# Editing a nanobody against an anti-sigma factor

The target is an anti-sigma factor from Gammaproteobacteria.

Target sequence: MDIKRTITECGDLIVKLNGDFDALSVAEIRPDFEAITAEVQQQIILDLRQVGFIDSSGIGAIVFLYKRLKAEGRGLELTGARGQPKQLLELLRIHQVISIR

Starting nanobody, numbered sequentially rather than by an antibody scheme: EVQLQESGGGLVQAGGSLRLSCAASGRTFSIKLMGWFRQAPGKEREFVAEIILFVGIRYYADSVKGRFTISRDNAKNTVYLQMNSLKPEDTAVYYCAAITVSEDLGTYWGQGTQVTVSS

Co-folded model of the target and the binder:
């Protein structure tokens, strides 16, 4: 899995994931998520446009990030999901807790 | 809070079958997703199978598709993994996972059950 980070003019962090968001990729990107929780951006946008599959470990990583950010008054938004990731997020009703664009 | 308890692991010969069970207890009505992962010695934990509980949609890793079946007992908040045509490469600790989505998002893991497939 590839991860790319961009800071917008407003100071928001966009995190783009490319590949399957499964147990292997979660282990691989954990340091990046830990680093994000220690940074200062008030709003994090996780872009799932190029994620082809997500399992419960991927959902768990999102929950970890959300809870850590929320504890600091920081926000998380999910965007761009399509295919299986979009279907899973909808069926789980993740939007009731985590903002989805 | 949710607690998960796996059972059904053991030693089996190649080509054999096992059925794993994962019983959920505690605040189980907020569970939306349950599934199985496995971890072989020296390897990262990998996805095996998942089921979305109320709609029954199932997902499988390519390596187990056609051999493993995930199913649910609606009355008991229990999921099963039927493992057929077992191979030595299926040897691992198998973990149950659950996602809750209600007033609080939660991720829960069981302690694992060992499956050993001998040649």
């Amino acid at each position: 899995m590839d991860i790319k980070r961009t800071i917008t003019e407003c100071g928001d962090l966009i995190v783009k994931l490319n590949g399957d968001f499964d147990a292997l990729s979660v282990a691989e990107i954990r340091p990046d998520f830990e680093a994000i929780t220690a940074e200062v951006q008030q709003q994090i946008i996780l872009d799932l446009r190029q994620v082809g599959f997500i399992d419960s470990s991927g959902i768990g990583a999102i929950v970890f990030l959300y809870k850590r950010l929320k504890a600091e008054g920081r926000g998380l938004e999910l965007t761009g999901a399509r295919g299986q990731p979009k279907q899973l997020l909808e069926l789980l009703r993740i939007h009731q807790v985590i903002s989805i664009r | 809070e949710v607690q998960l308890q796996e059972s059904g692991g053991g030693l089996v010969q190649a080509g054999g079958s096992l059925r794993l069970s994962c019983a959920a207890s505690g605040r189980t009505f907020s569970i939306k997703l349950m599934g199985w992962f496995r971890q072989a010695p020296g390897k990262e934990r990998e996805f095996v199978a998942e089921i979305i509980l109320f709609v029954g949609i199932r997902y499988y890793a390519d390596s187990v598709k056609g051999r493993f079946t995930i199913s649910r007992d609606n009355a008991k908040n229990t999921v099963y993994l039927q493992m057929n045509s077992l191979k030595p490469e299926d040897t691992a600790v198998y973990y149950c996972a659950a996602i809750t989505v209600s007033e609080d998002l939660g991720t829960y893991w069981g302690q694992g059950t060992q499956v050993t497939v001998s040649s």

All structures and binding outcomes here are computed predictions, not laboratory measurements.

## Mutant 1: p.Leu33Asn

The binder's Leu33, in CDR1, rests against target Ser56, Leu88 and Leu92. The edit p.Leu33Asn is predicted to render the binder far less potent at binding the target. No reliable complex emerges, probably because a polar amide is a poor partner for the target's leucines. The starting design remains the running best.

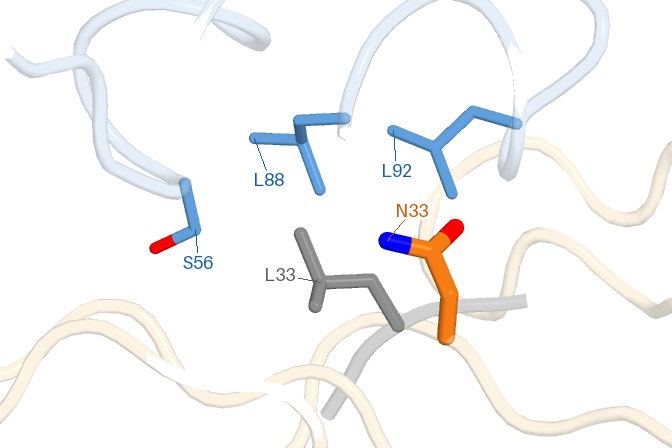
The edit p.Leu33Asn, with the old side chain gray, the new one orange, and target Ser56, Leu88 and Leu92 blue. Here and below, any dashes link polar atoms that lie close in one sampled model; the text counts only contacts that most of the models share.

## Mutant 2: p.Tyr59Arg

In CDR2, Tyr59 lies against target Phe53 and Gln84 and hydrogen-bonds to Gln87. For the p.Tyr59Arg mutant, we'd expect binding to be weaker than the running best's. Of those partners, arginine keeps only Phe53, and binder Lys32, Leu33 and Phe47 also lose contacts. A flat ring may suit this surface better than a flexible, charged chain.

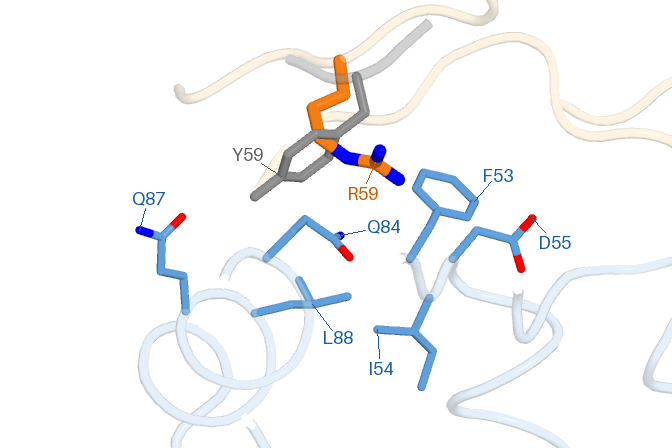
The edit p.Tyr59Arg near target Phe53, Gln84 and Gln87.

## Mutant 3: p.Glu103Asp

Glu103, in CDR3, has no lasting contact with the target. If the binder is given p.Glu103Asp, it will likely bind about as well as before. Aspartate finds no partner either, so shortening this acidic side chain appears to matter little. The edit is not kept.

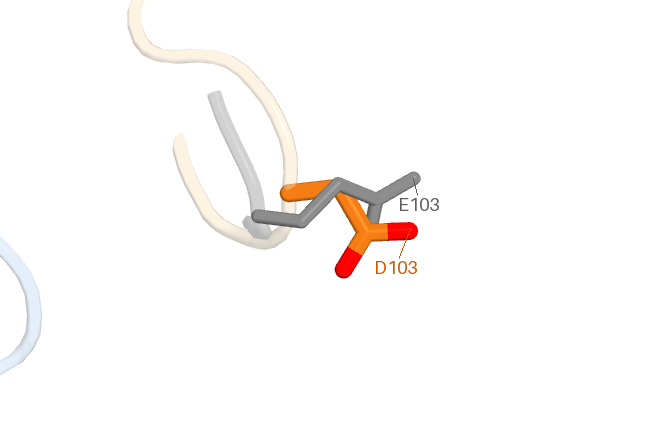
The edit p.Glu103Asp, with no target residue near enough to draw.

## Mutant 4: p.Leu33Trp

Tryptophan replaces the binder leucine that meets target Ser56, Leu88 and Leu92. In the prediction, p.Leu33Trp leaves the nanobody a much weaker binder. It has no convincing bound position. Hydrophobicity alone seems insufficient here, and the double ring is probably too bulky for the space.

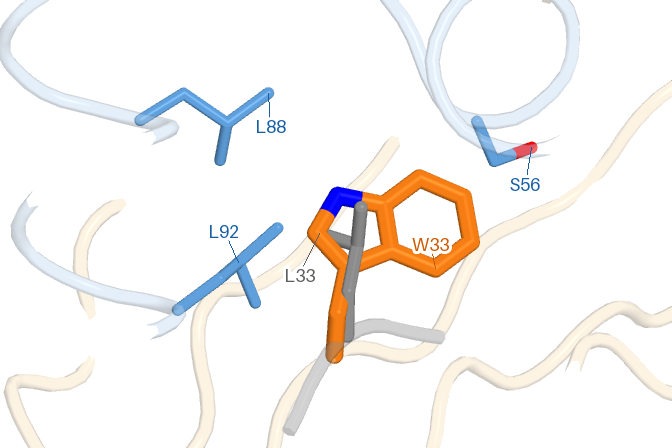
The edit p.Leu33Trp beside target Ser56, Leu88 and Leu92.

## Mutant 5: p.Lys32Gln and p.Gly106Asp

Lys32 in CDR1 leans on target Leu92, while Gly106 in CDR3 grazes target Lys67. Together, p.Lys32Gln and p.Gly106Asp are predicted to render the binder less potent. Asp106 forms a salt bridge with target Lys67, but Gln32 only brushes target Leu91 and Leu92, and binder Leu33 parts from target Leu88. The new charge pair may not repay the lost packing, though the edits' effects cannot be separated.

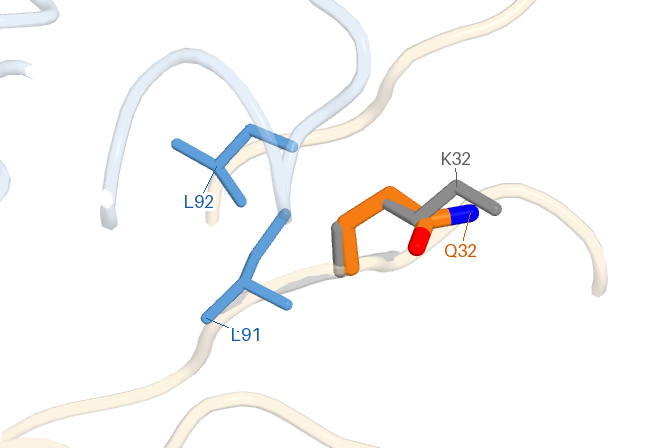
The edit p.Lys32Gln near target Leu91 and Leu92.

## Mutant 6: p.Tyr59Lys and p.Thr107Ser

Binder Tyr59 contacts target Phe53, Gln84 and Gln87, and Thr107 in CDR3 sits against target Gly60. With p.Tyr59Lys and p.Thr107Ser, we'd expect binding to be stronger than the running best's. Both edits are carried forward.

Lys59 retains only target Phe53, and Ser107 meets target Val63. Binder Lys32, Leu33 and Ile99 lose their packing with target Leu92, Leu88 and Ser56, respectively. These contacts do not explain the gain, and this mutant alone cannot assign it to either edit.

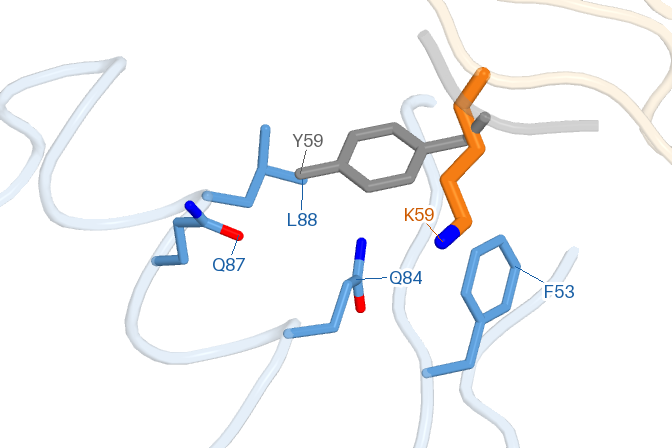
The edit p.Tyr59Lys with target Phe53, Gln84, Gln87 and Leu88.

## Mutant 7: p.Ser107Leu

The binder's new Ser107 touches target Val63. Given p.Ser107Leu, the binder will likely bind far worse. Leucine contacts target Gly60, while in the framework Phe37 loses target Ala23 and Asp55, and Glu44 loses target Leu24. Extra bulk against the target helix may lever the proteins apart, so serine stays.

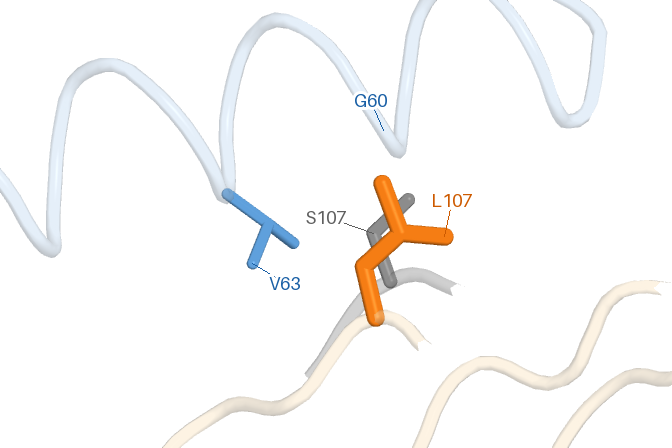
The edit p.Ser107Leu beside target Gly60 and Val63.

## Mutant 8: p.Asp104Lys

Asp104, in CDR3, makes a hydrogen bond to target Tyr66 and a salt bridge with target Lys70. As modelled, p.Asp104Lys leaves the nanobody a weaker binder. Both interactions vanish, and the lysine merely skims target Val97. Reversing the charge plausibly turns attraction to target Lys70 into repulsion.

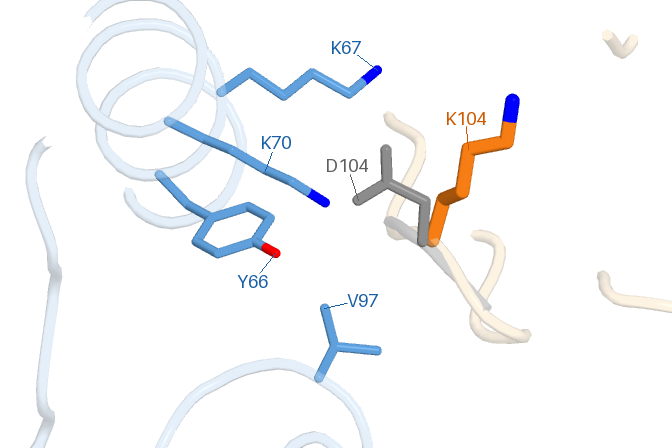
The edit p.Asp104Lys with target Tyr66, Lys67, Lys70 and Val97.

## Mutant 9: p.Ile57Asn

Ile57, in CDR2, makes only glancing contact with target Leu91. The edit p.Ile57Asn is predicted to render the binder neither appreciably more nor less potent. Asparagine makes the same faint contact, suggesting a peripheral position that tolerates polarity. The running best keeps isoleucine.

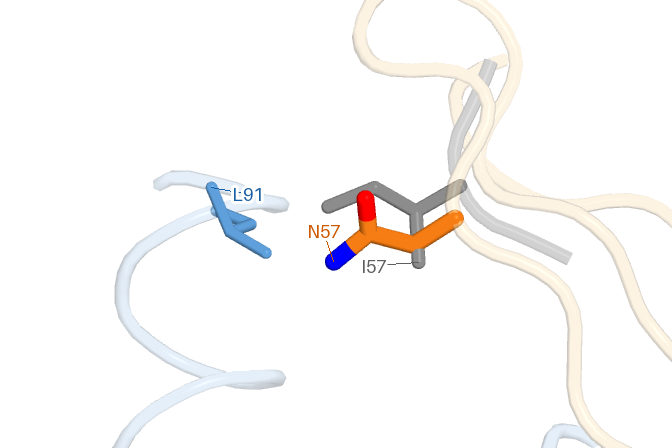
The edit p.Ile57Asn near target Leu91.

## Mutant 10: p.Leu33Thr

In the running best, Leu33 contacts target Ser56 and Leu92. For the p.Leu33Thr mutant, we'd expect much weaker binding. The binder cannot be placed on the target with confidence. Threonine is shorter, more polar and branched closer to the backbone, so it probably cannot reproduce leucine's fit.

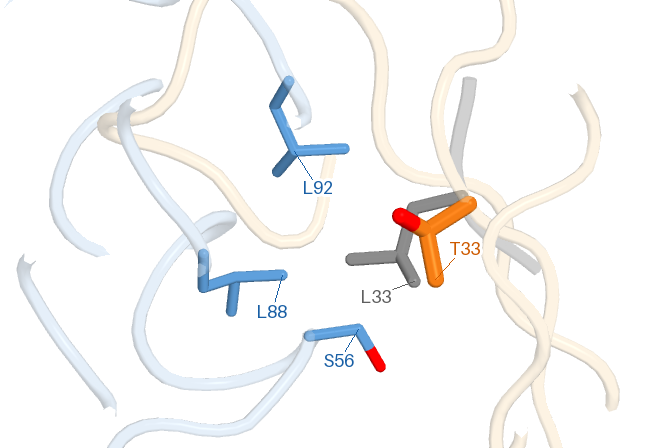
The p.Leu33Thr mutant laid onto the earlier design's pose, with target Ser56, Leu88 and Leu92.

## Mutant 11: p.Ile99Arg

Ile99, in CDR3, nestles against target Ile59. If the binder is given p.Ile99Arg, it will likely bind the target far worse. No dependable bound arrangement is found. The likely difficulty is fitting a long, charged side chain onto a nonpolar patch, where shedding its water is costly.

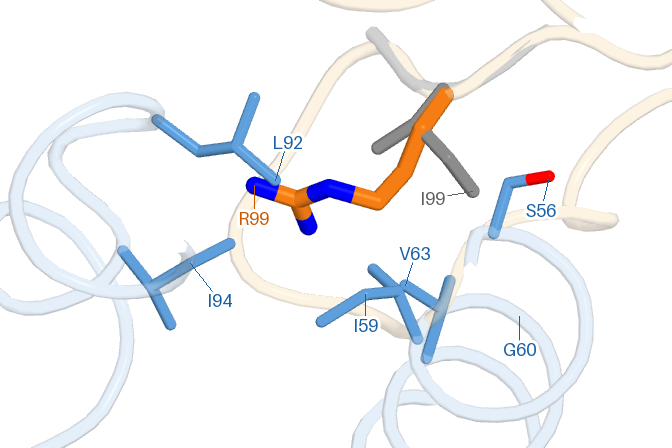
The p.Ile99Arg mutant laid onto the earlier design's pose, with target residues including Ile59, Val63, Leu92 and Ile94.

## Mutant 12: p.Leu105Val

Leu105, in CDR3, lies among target Val63, Tyr66, Val97 and Ile98, with a backbone hydrogen bond to target Lys67. The edit p.Leu105Val is predicted to leave the nanobody a stronger binder, and it joins the running best. Valine gives up target Ile98 but preserves the other contacts, including the hydrogen bond. The smaller side chain may sit more comfortably, although no added contact accounts for the gain.

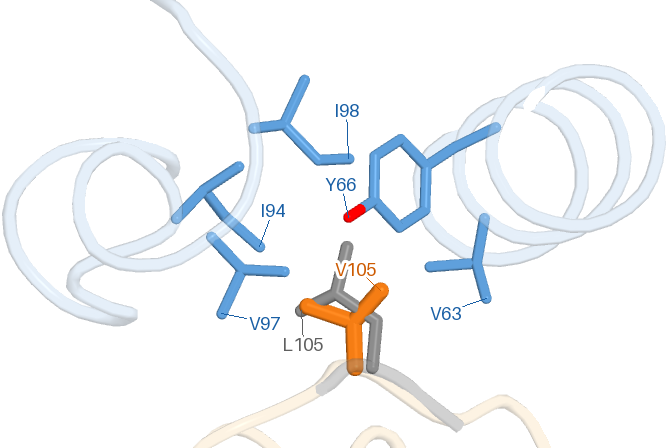
The edit p.Leu105Val among target Val63, Tyr66, Ile94, Val97 and Ile98.

## Mutant 13: p.Lys59Tyr

Binder Lys59 now has no steady partner on the target. Restoring the original residue with p.Lys59Tyr is predicted to render the binder more potent, and the edit is kept.

Tyrosine settles against target Phe53 and Gln84, and binder Leu33, Glu50 and Val55 gain packing with target Leu88, Ser56 and Leu91, respectively. The ring seems to seat this side of the interface, outweighing the loss of binder Asp104's salt bridge and of binder Ser107's packing with target Val63. This hints that p.Thr107Ser drove the gain in mutant 6, though the background has since changed.

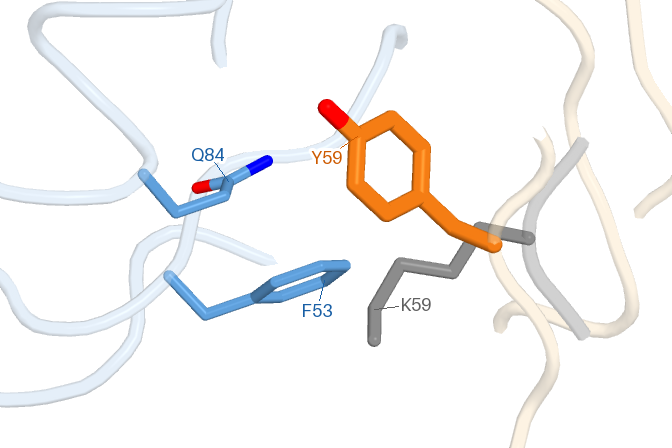
The edit p.Lys59Tyr beside target Phe53 and Gln84.

## Mutant 14: p.Leu33Gln and p.Asp104Gly

Binder Leu33 again meets target Ser56, Leu88 and Leu92, while binder Asp104 just grazes target Tyr66, Lys67 and Val97. With p.Leu33Gln and p.Asp104Gly, we'd expect binding to be far weaker than the running best's. No trustworthy complex results. Earlier mutants make the loss of leucine a likely cause, but glycine could also loosen CDR3.

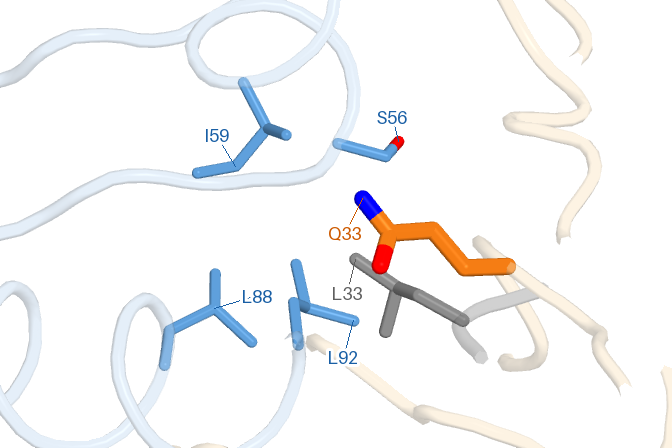
The edit p.Leu33Gln with target Ser56, Ile59, Leu88 and Leu92.

## Mutant 15: p.Tyr59Val and p.Ser107Thr

Binder Tyr59 rests on target Phe53 and Gln84, and binder Ser107 lightly touches target Ser56, Gly60 and Val63. Given p.Tyr59Val and p.Ser107Thr, the binder will likely bind much worse.

Val59 scarcely reaches target Phe53, while Thr107 contacts target Val63. Binder Leu33, Phe37 and Phe47 lose contacts, and binder Lys32 approaches the like-charged target Arg93. Binder Asp104 recovers its salt bridge, evidently without compensating. Both the missing ring and the added methyl group may contribute.

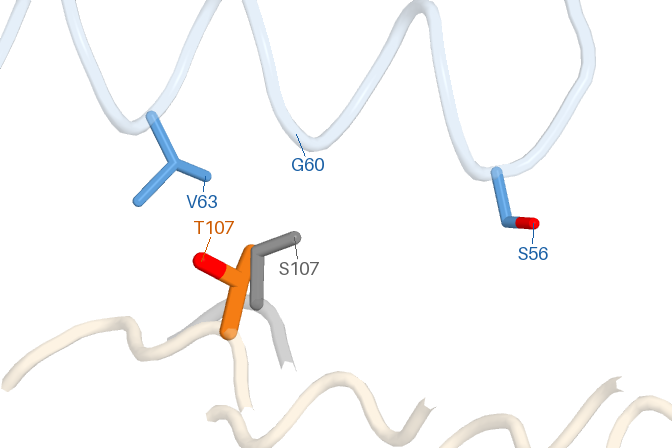
The edit p.Ser107Thr near target Ser56, Gly60 and Val63.

## Mutant 16: p.Glu50Met and p.Tyr59Arg

Glu50, in CDR2, contacts target Asp55 and Ser56, hydrogen-bonding to that serine's backbone and side chain. Binder Tyr59 meets target Phe53 and Gln84. Together, p.Glu50Met and p.Tyr59Arg are predicted to leave the nanobody a weaker binder.

Met50 keeps only target Asp55, Arg59 keeps only target Phe53, and binder Leu33 loses target Leu88. The missing hydrogen bonds may matter, but p.Tyr59Arg is unfavorable alone in mutant 2, so methionine's share is uncertain.

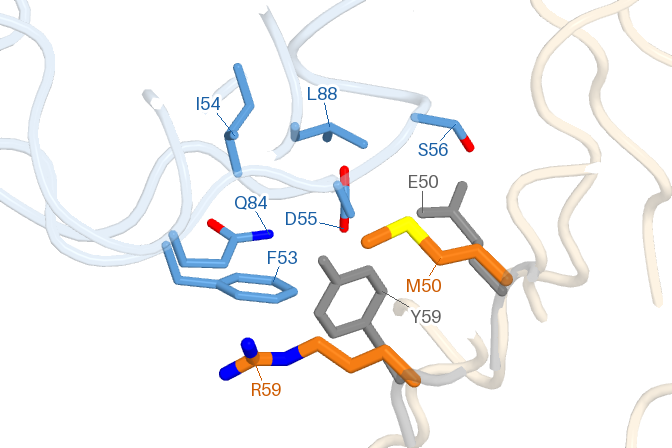
The edits p.Glu50Met and p.Tyr59Arg near target Phe53, Asp55, Ser56 and Gln84.

## Mutant 17: p.Leu33Gly

Glycine removes the side chain with which binder Leu33 reaches target Ser56, Leu88 and Leu92. As computed, p.Leu33Gly renders the binder far less potent. Gly33 hardly touches target Leu92, and binder Glu50 loses target Asp55 and its hydrogen bonds to target Ser56. Binder Ile57, Val101 and Asp104 pick up contacts, suggesting that the gap lets the binder shift into a poorer fit.

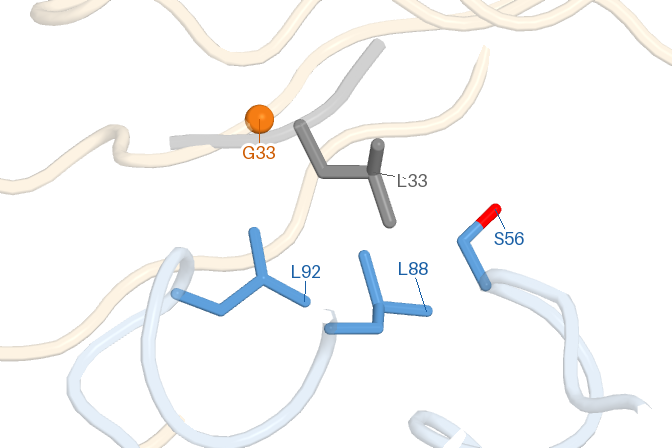
The edit p.Leu33Gly beside target Ser56, Leu88 and Leu92.

## Mutant 18: p.Gly106Tyr

Binder Gly106 brushes target Val63 and Lys67. For the p.Gly106Tyr mutant, we'd expect binding to be much weaker than the running best's. Its placement on the target is uncertain. There may be no room for a ring, or CDR3 may need a backbone shape that glycine adopts most easily.

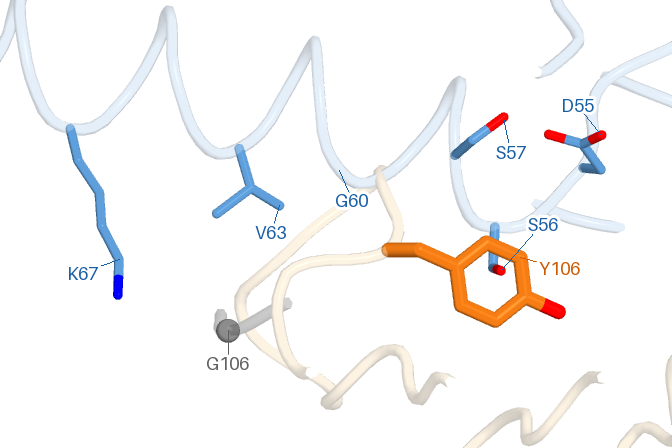
The p.Gly106Tyr mutant laid onto the earlier design's pose, with target residues including Ser56, Gly60, Val63 and Lys67.

## Mutant 19: p.Ser102Ala

Ser102, in CDR3, skirts target Gln96 and Val97. If the binder is given p.Ser102Ala, it will likely bind much as before. Alanine retains a faint contact with target Val97, so the hydroxyl seems to contribute little. The edit is not carried forward.

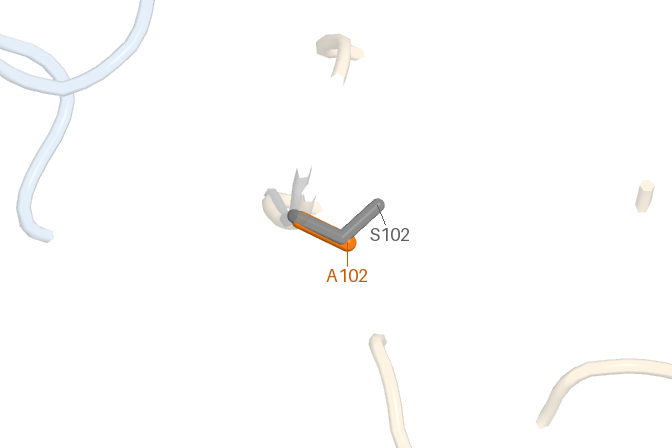
The edit p.Ser102Ala, with no target residue close enough to show.

## What this target wants from a binder

The overall best is mutant 13, predicted to bind far better than the starting design and modelled with a confident interface. Because position 59 returns to tyrosine, its net edits are p.Leu105Val and p.Thr107Ser.

Final sequence: EVQLQESGGGLVQAGGSLRLSCAASGRTFSIKLMGWFRQAPGKEREFVAEIILFVGIRYYADSVKGRFTISRDNAKNTVYLQMNSLKPEDTAVYYCAAITVSEDVGSYWGQGTQVTVSS

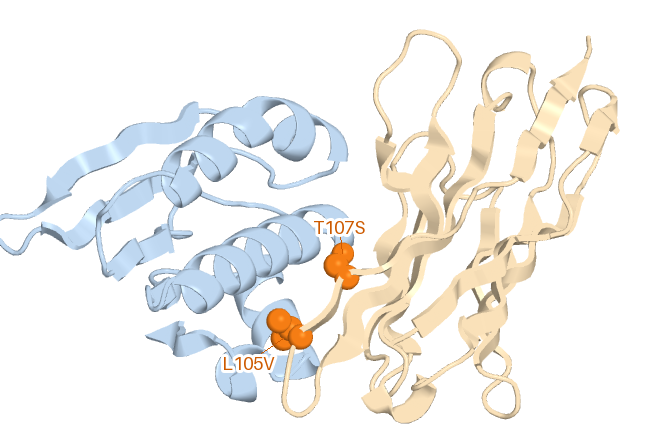
The final complex, with the target pale blue, the binder pale orange, and the side chains changed by p.Leu105Val and p.Thr107Ser as orange spheres.

The predictions favor closely fitted hydrophobic side chains against the target's helices. Binder Leu33, facing target Ser56, Leu88 and Leu92, tolerates none of the replacements tried. Isoleucine is favored over arginine at binder position 99, beside target Ile59, and valine over leucine at binder position 105, among target Val63, Tyr66 and Val97.

They also favor tyrosine at binder position 59, against target Phe53 and Gln84, and a small residue, probably serine, at binder position 107. Binder Glu50 supplies hydrogen bonds to target Ser56 and looks worth keeping, though it is never edited alone. Binder Ile52 and Val55 and framework Phe37, Glu44, Phe47 and Trp109 complete the modelled interface, with their preferences untested.

The predictions argue against polar, tiny or oversized residues at binder position 33, bulk at 106 or 107, and positive charge at 59, 99 or 104. Binder positions 57, 102 and 103 accept the edits tried without clear benefit. Throughout, they favor preserving the fitted packing over gaining a salt bridge at its expense.